# Questions at the Interface: A Nanobody Against a Yeast CHY-Type Domain

The target is a CHY-type domain-containing protein from Saccharomycetales.

Target sequence: MPLVLGPVVDNETRCVHYHSSLDVIAIKFKCCGRFYPCYKCHEECETHPVEKWPKAELATAQIILCGCCKSLLTFLEYSGHGDRCMSCGANFNPGCSNHYDIYFDVEKKKERITDEI

Starting nanobody, the first parent, numbered sequentially along the chain: QVQLVESGGGLVQAGGSLKVSCAASGRTRYISRTAWFRQAPGKEREFVSGISRDGSTDYADSVKGRFTISRDNTKNTVSLQMDSLKPEDTAVYYCAAVMALYVTDIREEDYLYWGQGTQVTVSS

A model of the two together, with the target as the first chain:
């Protein structure tokens, strides 16, 4: 089980910045190799900037921790399973995809105009 | 943010005792472990003692039975009582703290906050 750093508020890796019922992941940061619940936790605790994971590593590096079952996932396993943990079925926050470009070398998706629904 | 300030260092004769203290301020509620490290001249910094949120303590072999770590939660202070001091204990003593979900296998590089250090000198 990896060490998760930062101001965590429960055993499922929720933090002071993101603590909805769906905020149940921690992320390994490329720059330091440490797990934090979110980029704001990293920014608060570290003095170096975030370094993105290169695209070539997204299928192989185990960089997402599911806070519910403690399984390690690659980015492709995490992002490719319908906003659920492939190991335990826990629901992930789909809004995290708005922040992928902070952590990962991925193409930023344009937000659709969804307010009309 | 957490700030750590050490105090209580000084000069003491071999066989004597000294107490060093670490006062924490800021976001102290989220500290999961506080530890003492020391660095002698020309040596690498080494672990001395630590105390975790659940009250569990541990010690480097070189100080077991002579040093006692304790915590006062009302003052946000962690102290190290050092008895039976030896010249080999001469070092700058640093207080360090970490915020973490689990406190298993915490390495020196995992400590996020460090004090400025306090000098302890043991004369023969």
């Amino acid at each position: 089980m990896p060490l998760v750093l930062g101001p965590v508020v429960d055993n499922e890796t929720r933090c002071v910045h993101y603590h909805s019922s769906l905020d149940v992941i921690a992320i390994k940061f490329k720059c330091c190799g440490r797990f934090y619940p979110c980029y704001k936790c990293h920014e608060e605790c570290e003095t170096h900037p975030v370094e993105k994971w290169p695209k070539a590593e997204l299928a192989t590096a185990q960089i997402i921790l599911c806070g519910c079952c403690k399984s390690l996932l690659t980015f492709l396993e995490y992002s490719g399973h319908g906003d659920r943990c492939m190991s335990c079925g826990a629901n992930f926050n789909p809004g995290c995809s708005n922040h992928y470009d902070i952590y990962f070398d991925v193409e930023k998706k344009k937000e659709r105009i969804t307010d009309e629904i | 943010q957490v700030q750590l300030v050490e105090s209580g260092g000084g000069l003491v004769q071999a066989g004597g005792s000294l107490k060093v203290s670490c006062a924490a301020s800021g976001r102290t509620r989220y500290i999961s472990r506080t530890a003492w490290f020391r660095q002698a001249p020309g040596k690498e910094r080494e672990f001395v003692s630590g105390i975790s949120r659940d009250g569990s303590t541990d010690y480097a072999d070189s100080v077991k039975g002579r040093f006692t770590i304790s915590r006062d939660n009302t003052k946000n202070t962690v102290s190290l009582q050092m008895d039976s001091l030896k010249p080999e204990d001469t070092a700058v003593y640093y207080c360090a703290a970490v915020m973490a979900l689990y406190v298993t296998d915490i390495r020196e590089e995992d400590y996020l906050y460090w004090g400025q250090g306090t000098q302890v000198t043991v004369s023969s």

All the structures and binding effects described here are computed predictions; none has been measured.

## CDR1 and the first half of CDR3

Q: What is the expected effect of p.Val98Asp + p.Tyr113Gly on binding?

A: Expected to diminish it greatly, so the parent stays. Both residues sit in CDR3, the nanobody's longest binding loop. In the parent, Val98 lightly touches the target's Leu5, and Tyr113 grazes the target's Glu44 and Cys45. The candidate gives no dependable modelled complex, so its new contacts can't be read. One plausible reason is that aspartate puts a charge beside greasy Leu5, but glycine also removes a whole aromatic side chain, and the pair can't be separated.

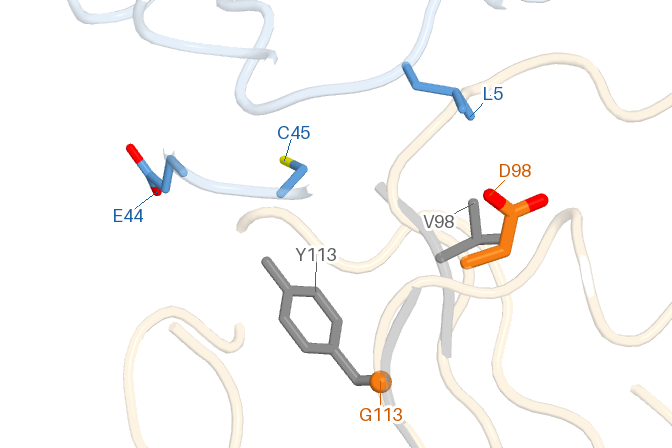
Binder mutations p.Val98Asp and p.Tyr113Gly laid onto the parent's pose, with old side chains in gray, new ones in orange and the target's Leu5, Glu44 and Cys45 in blue. Only one of the repeated predictions is pictured each time, with dashes for its possible hydrogen bonds; the text counts only contacts that most of the models share.

Q: A colleague thinks that p.Tyr30Lys + p.Asp110Asn binds the target more poorly than the parent. Is that the prediction?

A: Yes, and by a wide margin; the parent is kept. Tyr30 lies in CDR1, where it packs against the target's Pro7 and Val16. Asp110, in CDR3, rests on the target's Leu3. With both changed, the model finds no trustworthy placement for the binder. Both mutations shift the binder's charge in the positive direction, which may be unwelcome here, though the candidate doesn't show which one matters.

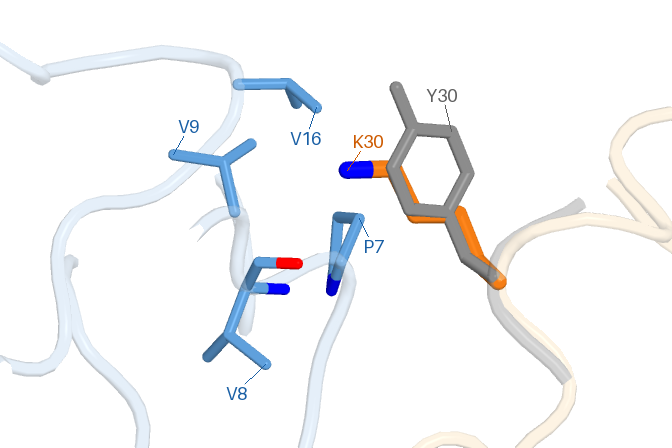
Binder mutation p.Tyr30Lys laid onto the parent's pose, near the target's Pro7, Val8, Val9 and Val16.

Q: True or false: relative to the parent, p.Met99Ile is predicted to favor binding.

A: False; it is predicted to disfavor binding strongly, and the parent remains. Met99, in CDR3, pairs backbone to backbone with the target's Gly6 through a hydrogen bond, while its side chain lies on Gly6 and Pro7. The isoleucine version yields no reliable complex. Both side chains are hydrophobic, so the likelier issue is shape: isoleucine is shorter and branched close to the backbone, where methionine is long and flexible.

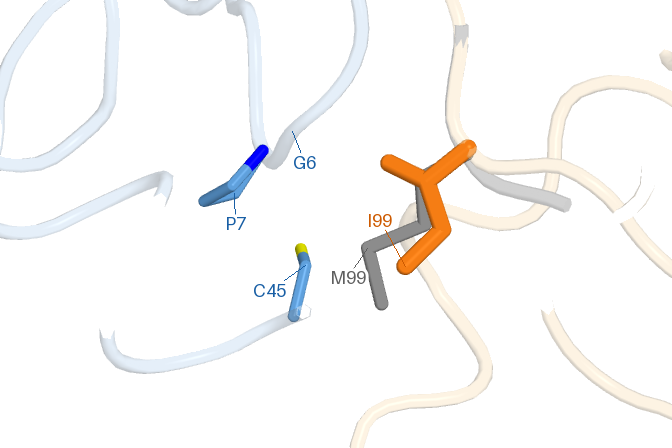
Binder mutation p.Met99Ile beside the target's Gly6, Pro7 and Cys45.

Q: What should we expect of p.Tyr30Leu + p.Ala100Leu?

A: Much weaker predicted binding; neither mutation is carried forward. Tyr30 still packs on the target's Pro7 and Val16 in the parent. Ala100, in CDR3, makes only slight contact with the target's Leu3, Val4, Leu5, Gly6 and Val8. No confident arrangement survives the double change. Leucine is much bulkier than alanine, and with so many target residues around position 100 it may simply lack room, but the loss of the tyrosine ring could contribute too.

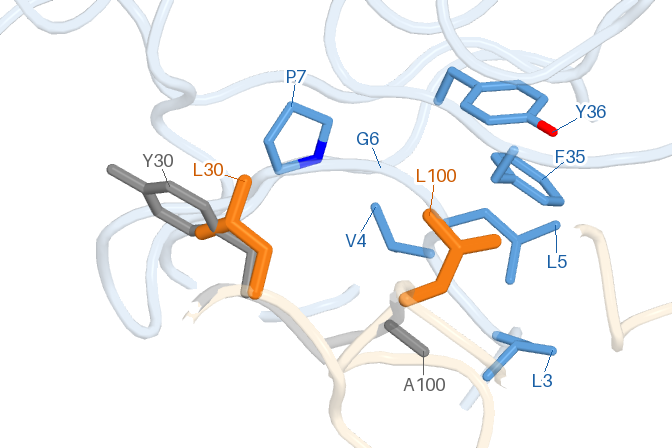
Binder mutations p.Tyr30Leu and p.Ala100Leu laid onto the parent's pose, with the target's Leu3, Val4, Leu5, Gly6, Pro7, Phe35 and Tyr36.

Q: Is p.Ala100Val + p.Tyr102Phe predicted to bind more poorly than the parent?

A: Yes, far more poorly, and the parent is unchanged. Ala100 has the same light contacts as before, and Tyr102, also in CDR3, packs on the target's Met1. The candidate's pose is too uncertain to interpret. Phenylalanine differs from tyrosine only by a hydroxyl, for which the parent shows no hydrogen bond to the target, so the added bulk of valine is the readier suspect. This pair alone can't prove it.

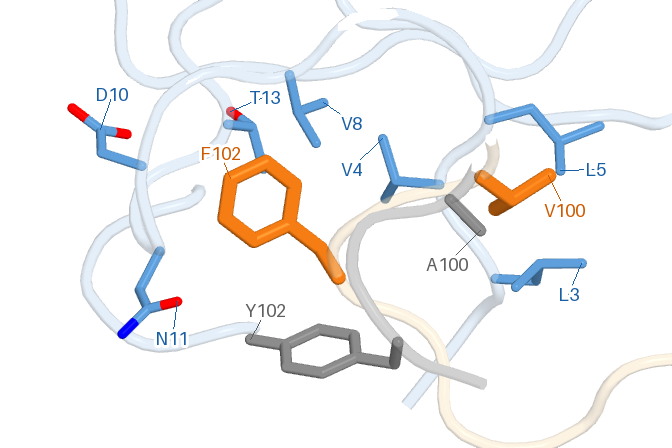
Binder mutations p.Ala100Val and p.Tyr102Phe laid onto the parent's pose, near the target's Leu3, Val4, Leu5, Val8, Asp10, Asn11 and Thr13.

## The second half of CDR3

Q: True or false: p.Leu112Ser is predicted to favor binding relative to the parent.

A: True; predicted binding improves, and this candidate becomes the new parent. Leu112, late in CDR3, packs on the target's Cys45. Serine keeps that packing and adds a side-chain hydrogen bond to the backbone of Cys45. Nearby, the binder's Asp110 gains a salt bridge with the target's Arg34, and the side chain of Tyr113 bonds to the backbone of Glu44. A small polar side chain probably suits this spot because it can meet the exposed backbone, which leucine can't.

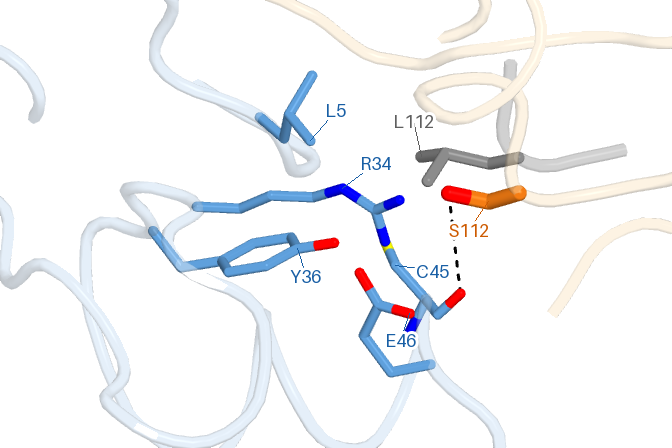
Binder mutation p.Leu112Ser near the target's Leu5, Arg34, Tyr36, Cys45 and Glu46.

Q: With Ser112 now in the parent, what is the expected effect of p.Asp110Ser?

A: Expected to diminish binding, so Asp110 stays. In this parent Asp110 packs on the target's Leu3 and forms the salt bridge with Arg34. Serine only skims Leu3 and Leu5. The likely reason is charge: serine is polar but neutral, so it can't replace the ionic partner that aspartate offers Arg34.

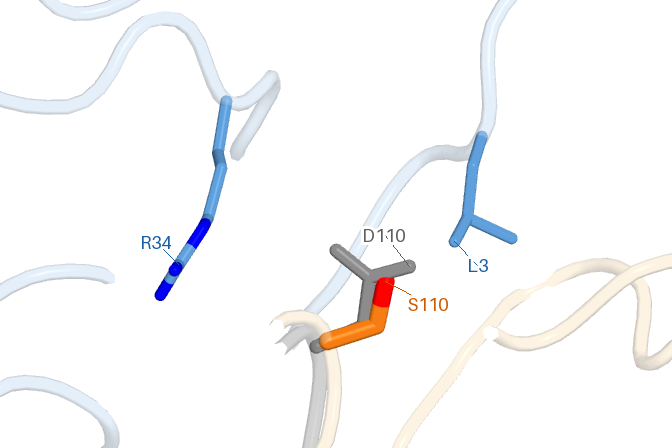
Binder mutation p.Asp110Ser beside the target's Leu3 and Arg34.

Q: Does p.Tyr102Leu bind the target more poorly than the parent, as a colleague suspects?

A: No, predicted binding is comparable. The mutation isn't carried forward, and Tyr102 remains. Tyrosine and leucine both pack on the target's Met1, and in the candidate the neighboring Leu101 of the binder joins them there. Either side chain probably offers enough hydrophobic surface for this contact.

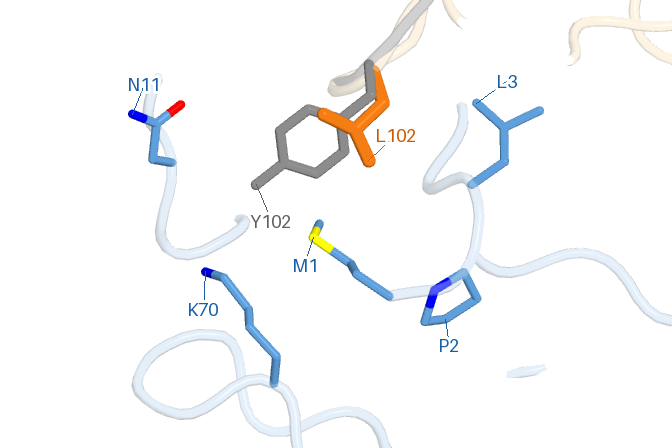
Binder mutation p.Tyr102Leu near the target's Met1, Pro2, Leu3, Asn11 and Lys70.

Q: True or false: p.Glu109Trp is predicted to favor binding.

A: False; binding is predicted to be about the same, and the parent keeps Glu109. This CDR3 residue reaches the target's Arg34 with a hydrogen bond from its own backbone. Tryptophan preserves that bond. Since the side chain isn't what makes the contact, even a drastic swap may matter little.

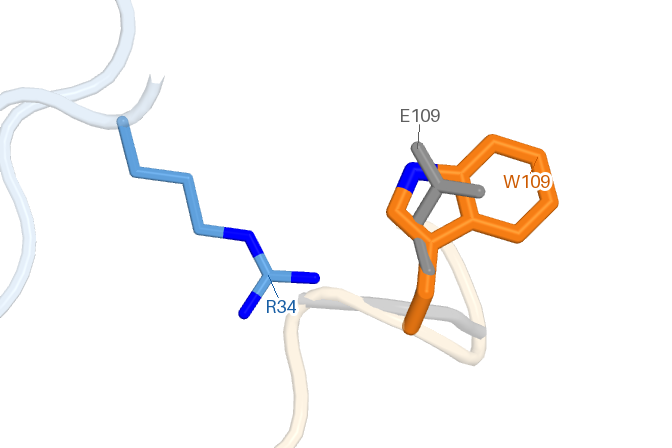
Binder mutation p.Glu109Trp beside the target's Arg34.

## The tight stretch around Ala100

Q: What is the expected effect of p.Ala100Trp, tried on its own?

A: Expected to diminish binding severely; the parent stands. Ala100 lightly touches the target's Leu3, Val4, Leu5 and Gly6, and with tryptophan the model no longer commits to a placement. Size is the natural suspect, since tryptophan is the largest side chain and alanine one of the smallest.

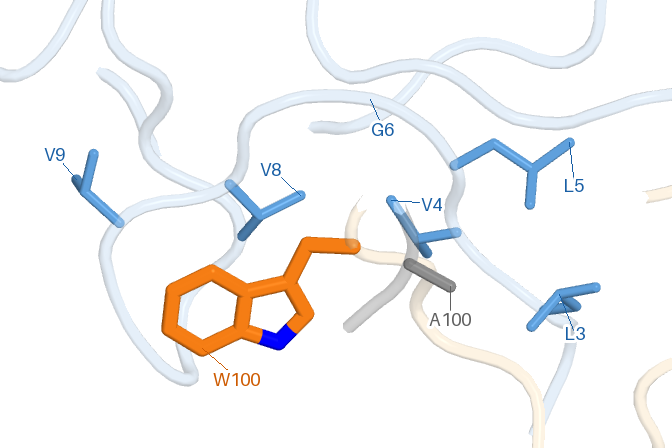
Binder mutation p.Ala100Trp laid onto the parent's pose, with the target's Leu3, Val4, Leu5, Gly6, Val8 and Val9.

Q: Would the smaller p.Ala100Ile also bind more poorly than the parent?

A: Yes, the prediction is again much poorer, and Ala100 is retained. The parent's faint contacts with the target's Leu3, Val4, Leu5 and Gly6 give way to a complex that can't be modelled with confidence. Isoleucine is as greasy as its surroundings, so polarity is an unlikely culprit; its extra bulk is a better guess.

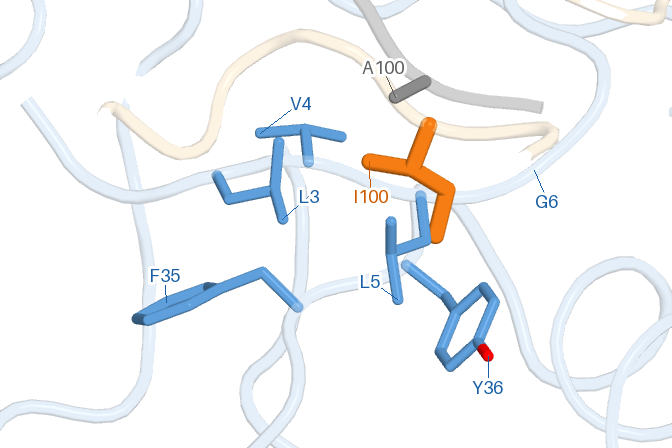
Binder mutation p.Ala100Ile laid onto the parent's pose, near the target's Leu3, Val4, Leu5, Gly6, Phe35 and Tyr36.

Q: True or false: p.Met99Tyr + p.Tyr102Asp is predicted to favor binding.

A: True; predicted binding improves, and both mutations enter the new parent. Tyr99 keeps methionine's backbone pairing with the target's Gly6 and its packing on Gly6 and Pro7, then adds packing on Cys45 and a hydrogen bond to Glu44. Asp102 gives up the packing on Met1 and merely brushes Leu3. Elsewhere, the binder's Tyr30 reaches Val9 and its Leu101 packs on Asn11. Tyrosine's larger, partly polar side chain may explain the gain, but the two mutations are never tested apart.

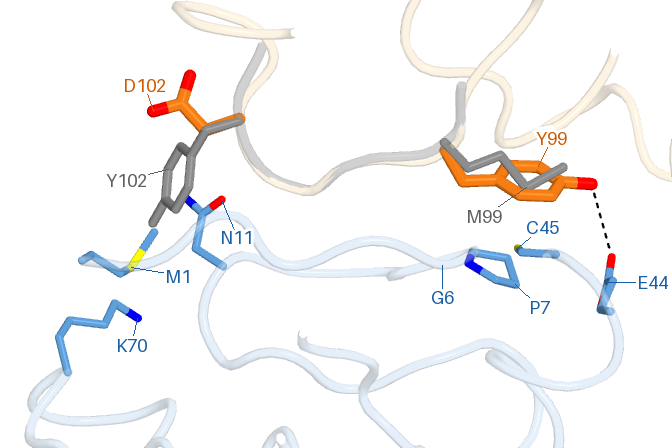
Binder mutations p.Met99Tyr and p.Tyr102Asp near the target's Met1, Gly6, Pro7, Asn11, Glu44, Cys45 and Lys70.

Q: What is the expected effect of p.Val98Leu + p.Ser112Trp on this parent?

A: Expected to diminish binding greatly, so neither is kept. Val98 grazes the target's Leu5, while Ser112 packs on Cys45 and bonds to its backbone. The combined change leaves no usable pose. Replacing small serine with bulky tryptophan could well crowd the site, though leucine at 98 may share the blame.

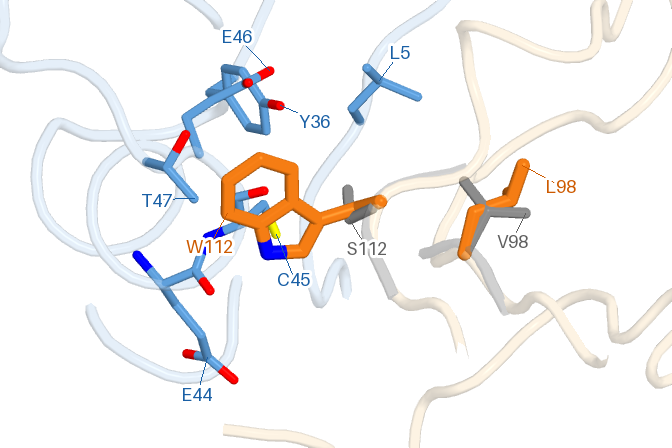
Binder mutations p.Val98Leu and p.Ser112Trp laid onto the parent's pose, near the target's Leu5, Tyr36, Glu44, Cys45, Glu46 and Thr47.

Q: Is p.Val98Phe + p.Tyr99Met predicted to bind more poorly than the parent?

A: Yes, much more poorly, and the parent holds. Met99 retains the backbone bond with the target's Gly6 and the packing on Gly6 and Pro7, but loses tyrosine's packing on Cys45 and its hydrogen bond to Glu44. Phe98 still only touches Leu5, the binder's Ala100 now packs on Leu5, and its Tyr30 lets go of Val9. These modest shifts don't fully account for so large a predicted drop, nor do they show which mutation drives it.

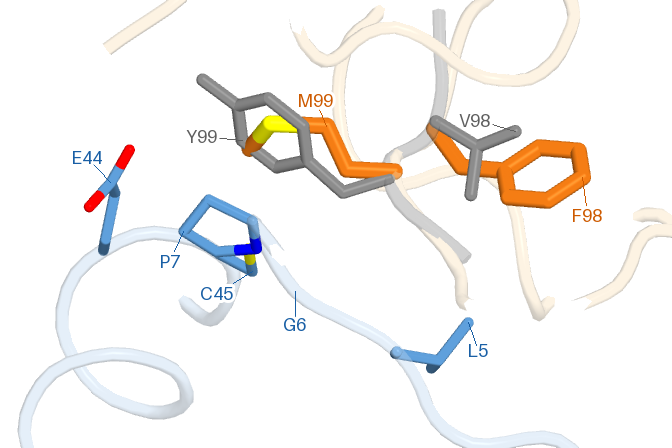
Binder mutations p.Val98Phe and p.Tyr99Met with the target's Leu5, Gly6, Pro7, Glu44 and Cys45.

## CDR1 revisited

Q: True or false: p.Tyr30Glu, alone, is predicted to favor binding.

A: True; predicted binding improves, and Glu30 is carried forward. Glutamate still packs on the target's Pro7 and Val16, though it loses Val9, and the binder's Tyr99 loses its hydrogen bond to Glu44. Meanwhile the binder's Arg27 gains packing on Val16. The contacts alone don't explain the gain. A negative charge close to the binder's own positive Arg27 may help, but that is only an inference.

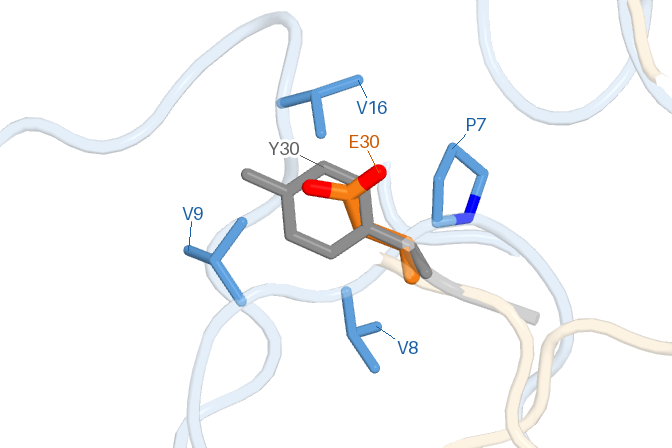
Binder mutation p.Tyr30Glu near the target's Pro7, Val8, Val9 and Val16.

## The final design

The best design overall is this last parent, which combines p.Tyr30Glu, p.Met99Tyr, p.Tyr102Asp and p.Leu112Ser. It is predicted to bind far better than the starting nanobody.

Final sequence: QVQLVESGGGLVQAGGSLKVSCAASGRTREISRTAWFRQAPGKEREFVSGISRDGSTDYADSVKGRFTISRDNTKNTVSLQMDSLKPEDTAVYYCAAVYALDVTDIREEDYSYWGQGTQVTVSS

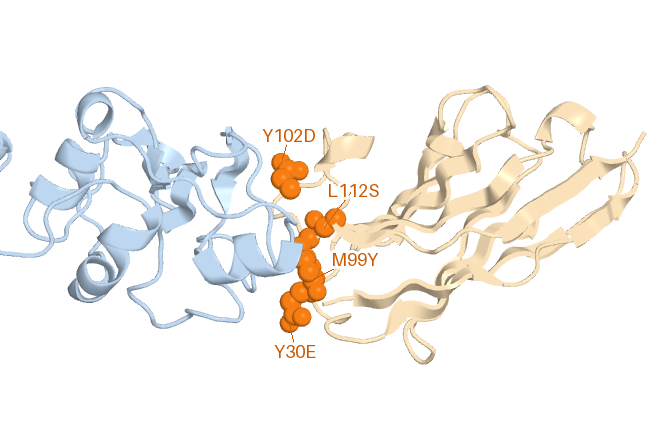
The whole final complex, with the target in pale blue, the binder in pale orange and the side chains that differ from the start as orange spheres.

## What this target wants from a binder

The predictions favor a CDR3 that runs along the target's first residues and ends near Arg34, Glu44 and Cys45. At position 99, they favor a long side chain that can lie on the target's Gly6 and Pro7: tyrosine appears in the best design, although it arrives together with Asp102, while isoleucine alone fares badly. Position 100 should stay alanine. Tryptophan and isoleucine each fail alone, and leucine and valine fail in pairs, all consistent with a lack of space.

Further along, position 110 wants a negative charge for Arg34, and position 112 favors a small polar residue that can bond to the backbone of Cys45. Tyr113 is worth keeping for its bond to the backbone of Glu44, though its only replacement, glycine, is tested in a pair. Position 109 contributes through its backbone, so its side chain looks open to change. Position 102 tolerates leucine, and aspartate is part of a successful pair.

In CDR1, Arg27 should stay to hold its salt bridge with the target's Glu44, although no candidate tests it. Glutamate is favored at position 30; lysine and leucine appear there only in pairs that fail. Val98 is also best left alone for now: aspartate, leucine and phenylalanine all accompany large predicted losses, but never by themselves, so its own role remains unsettled.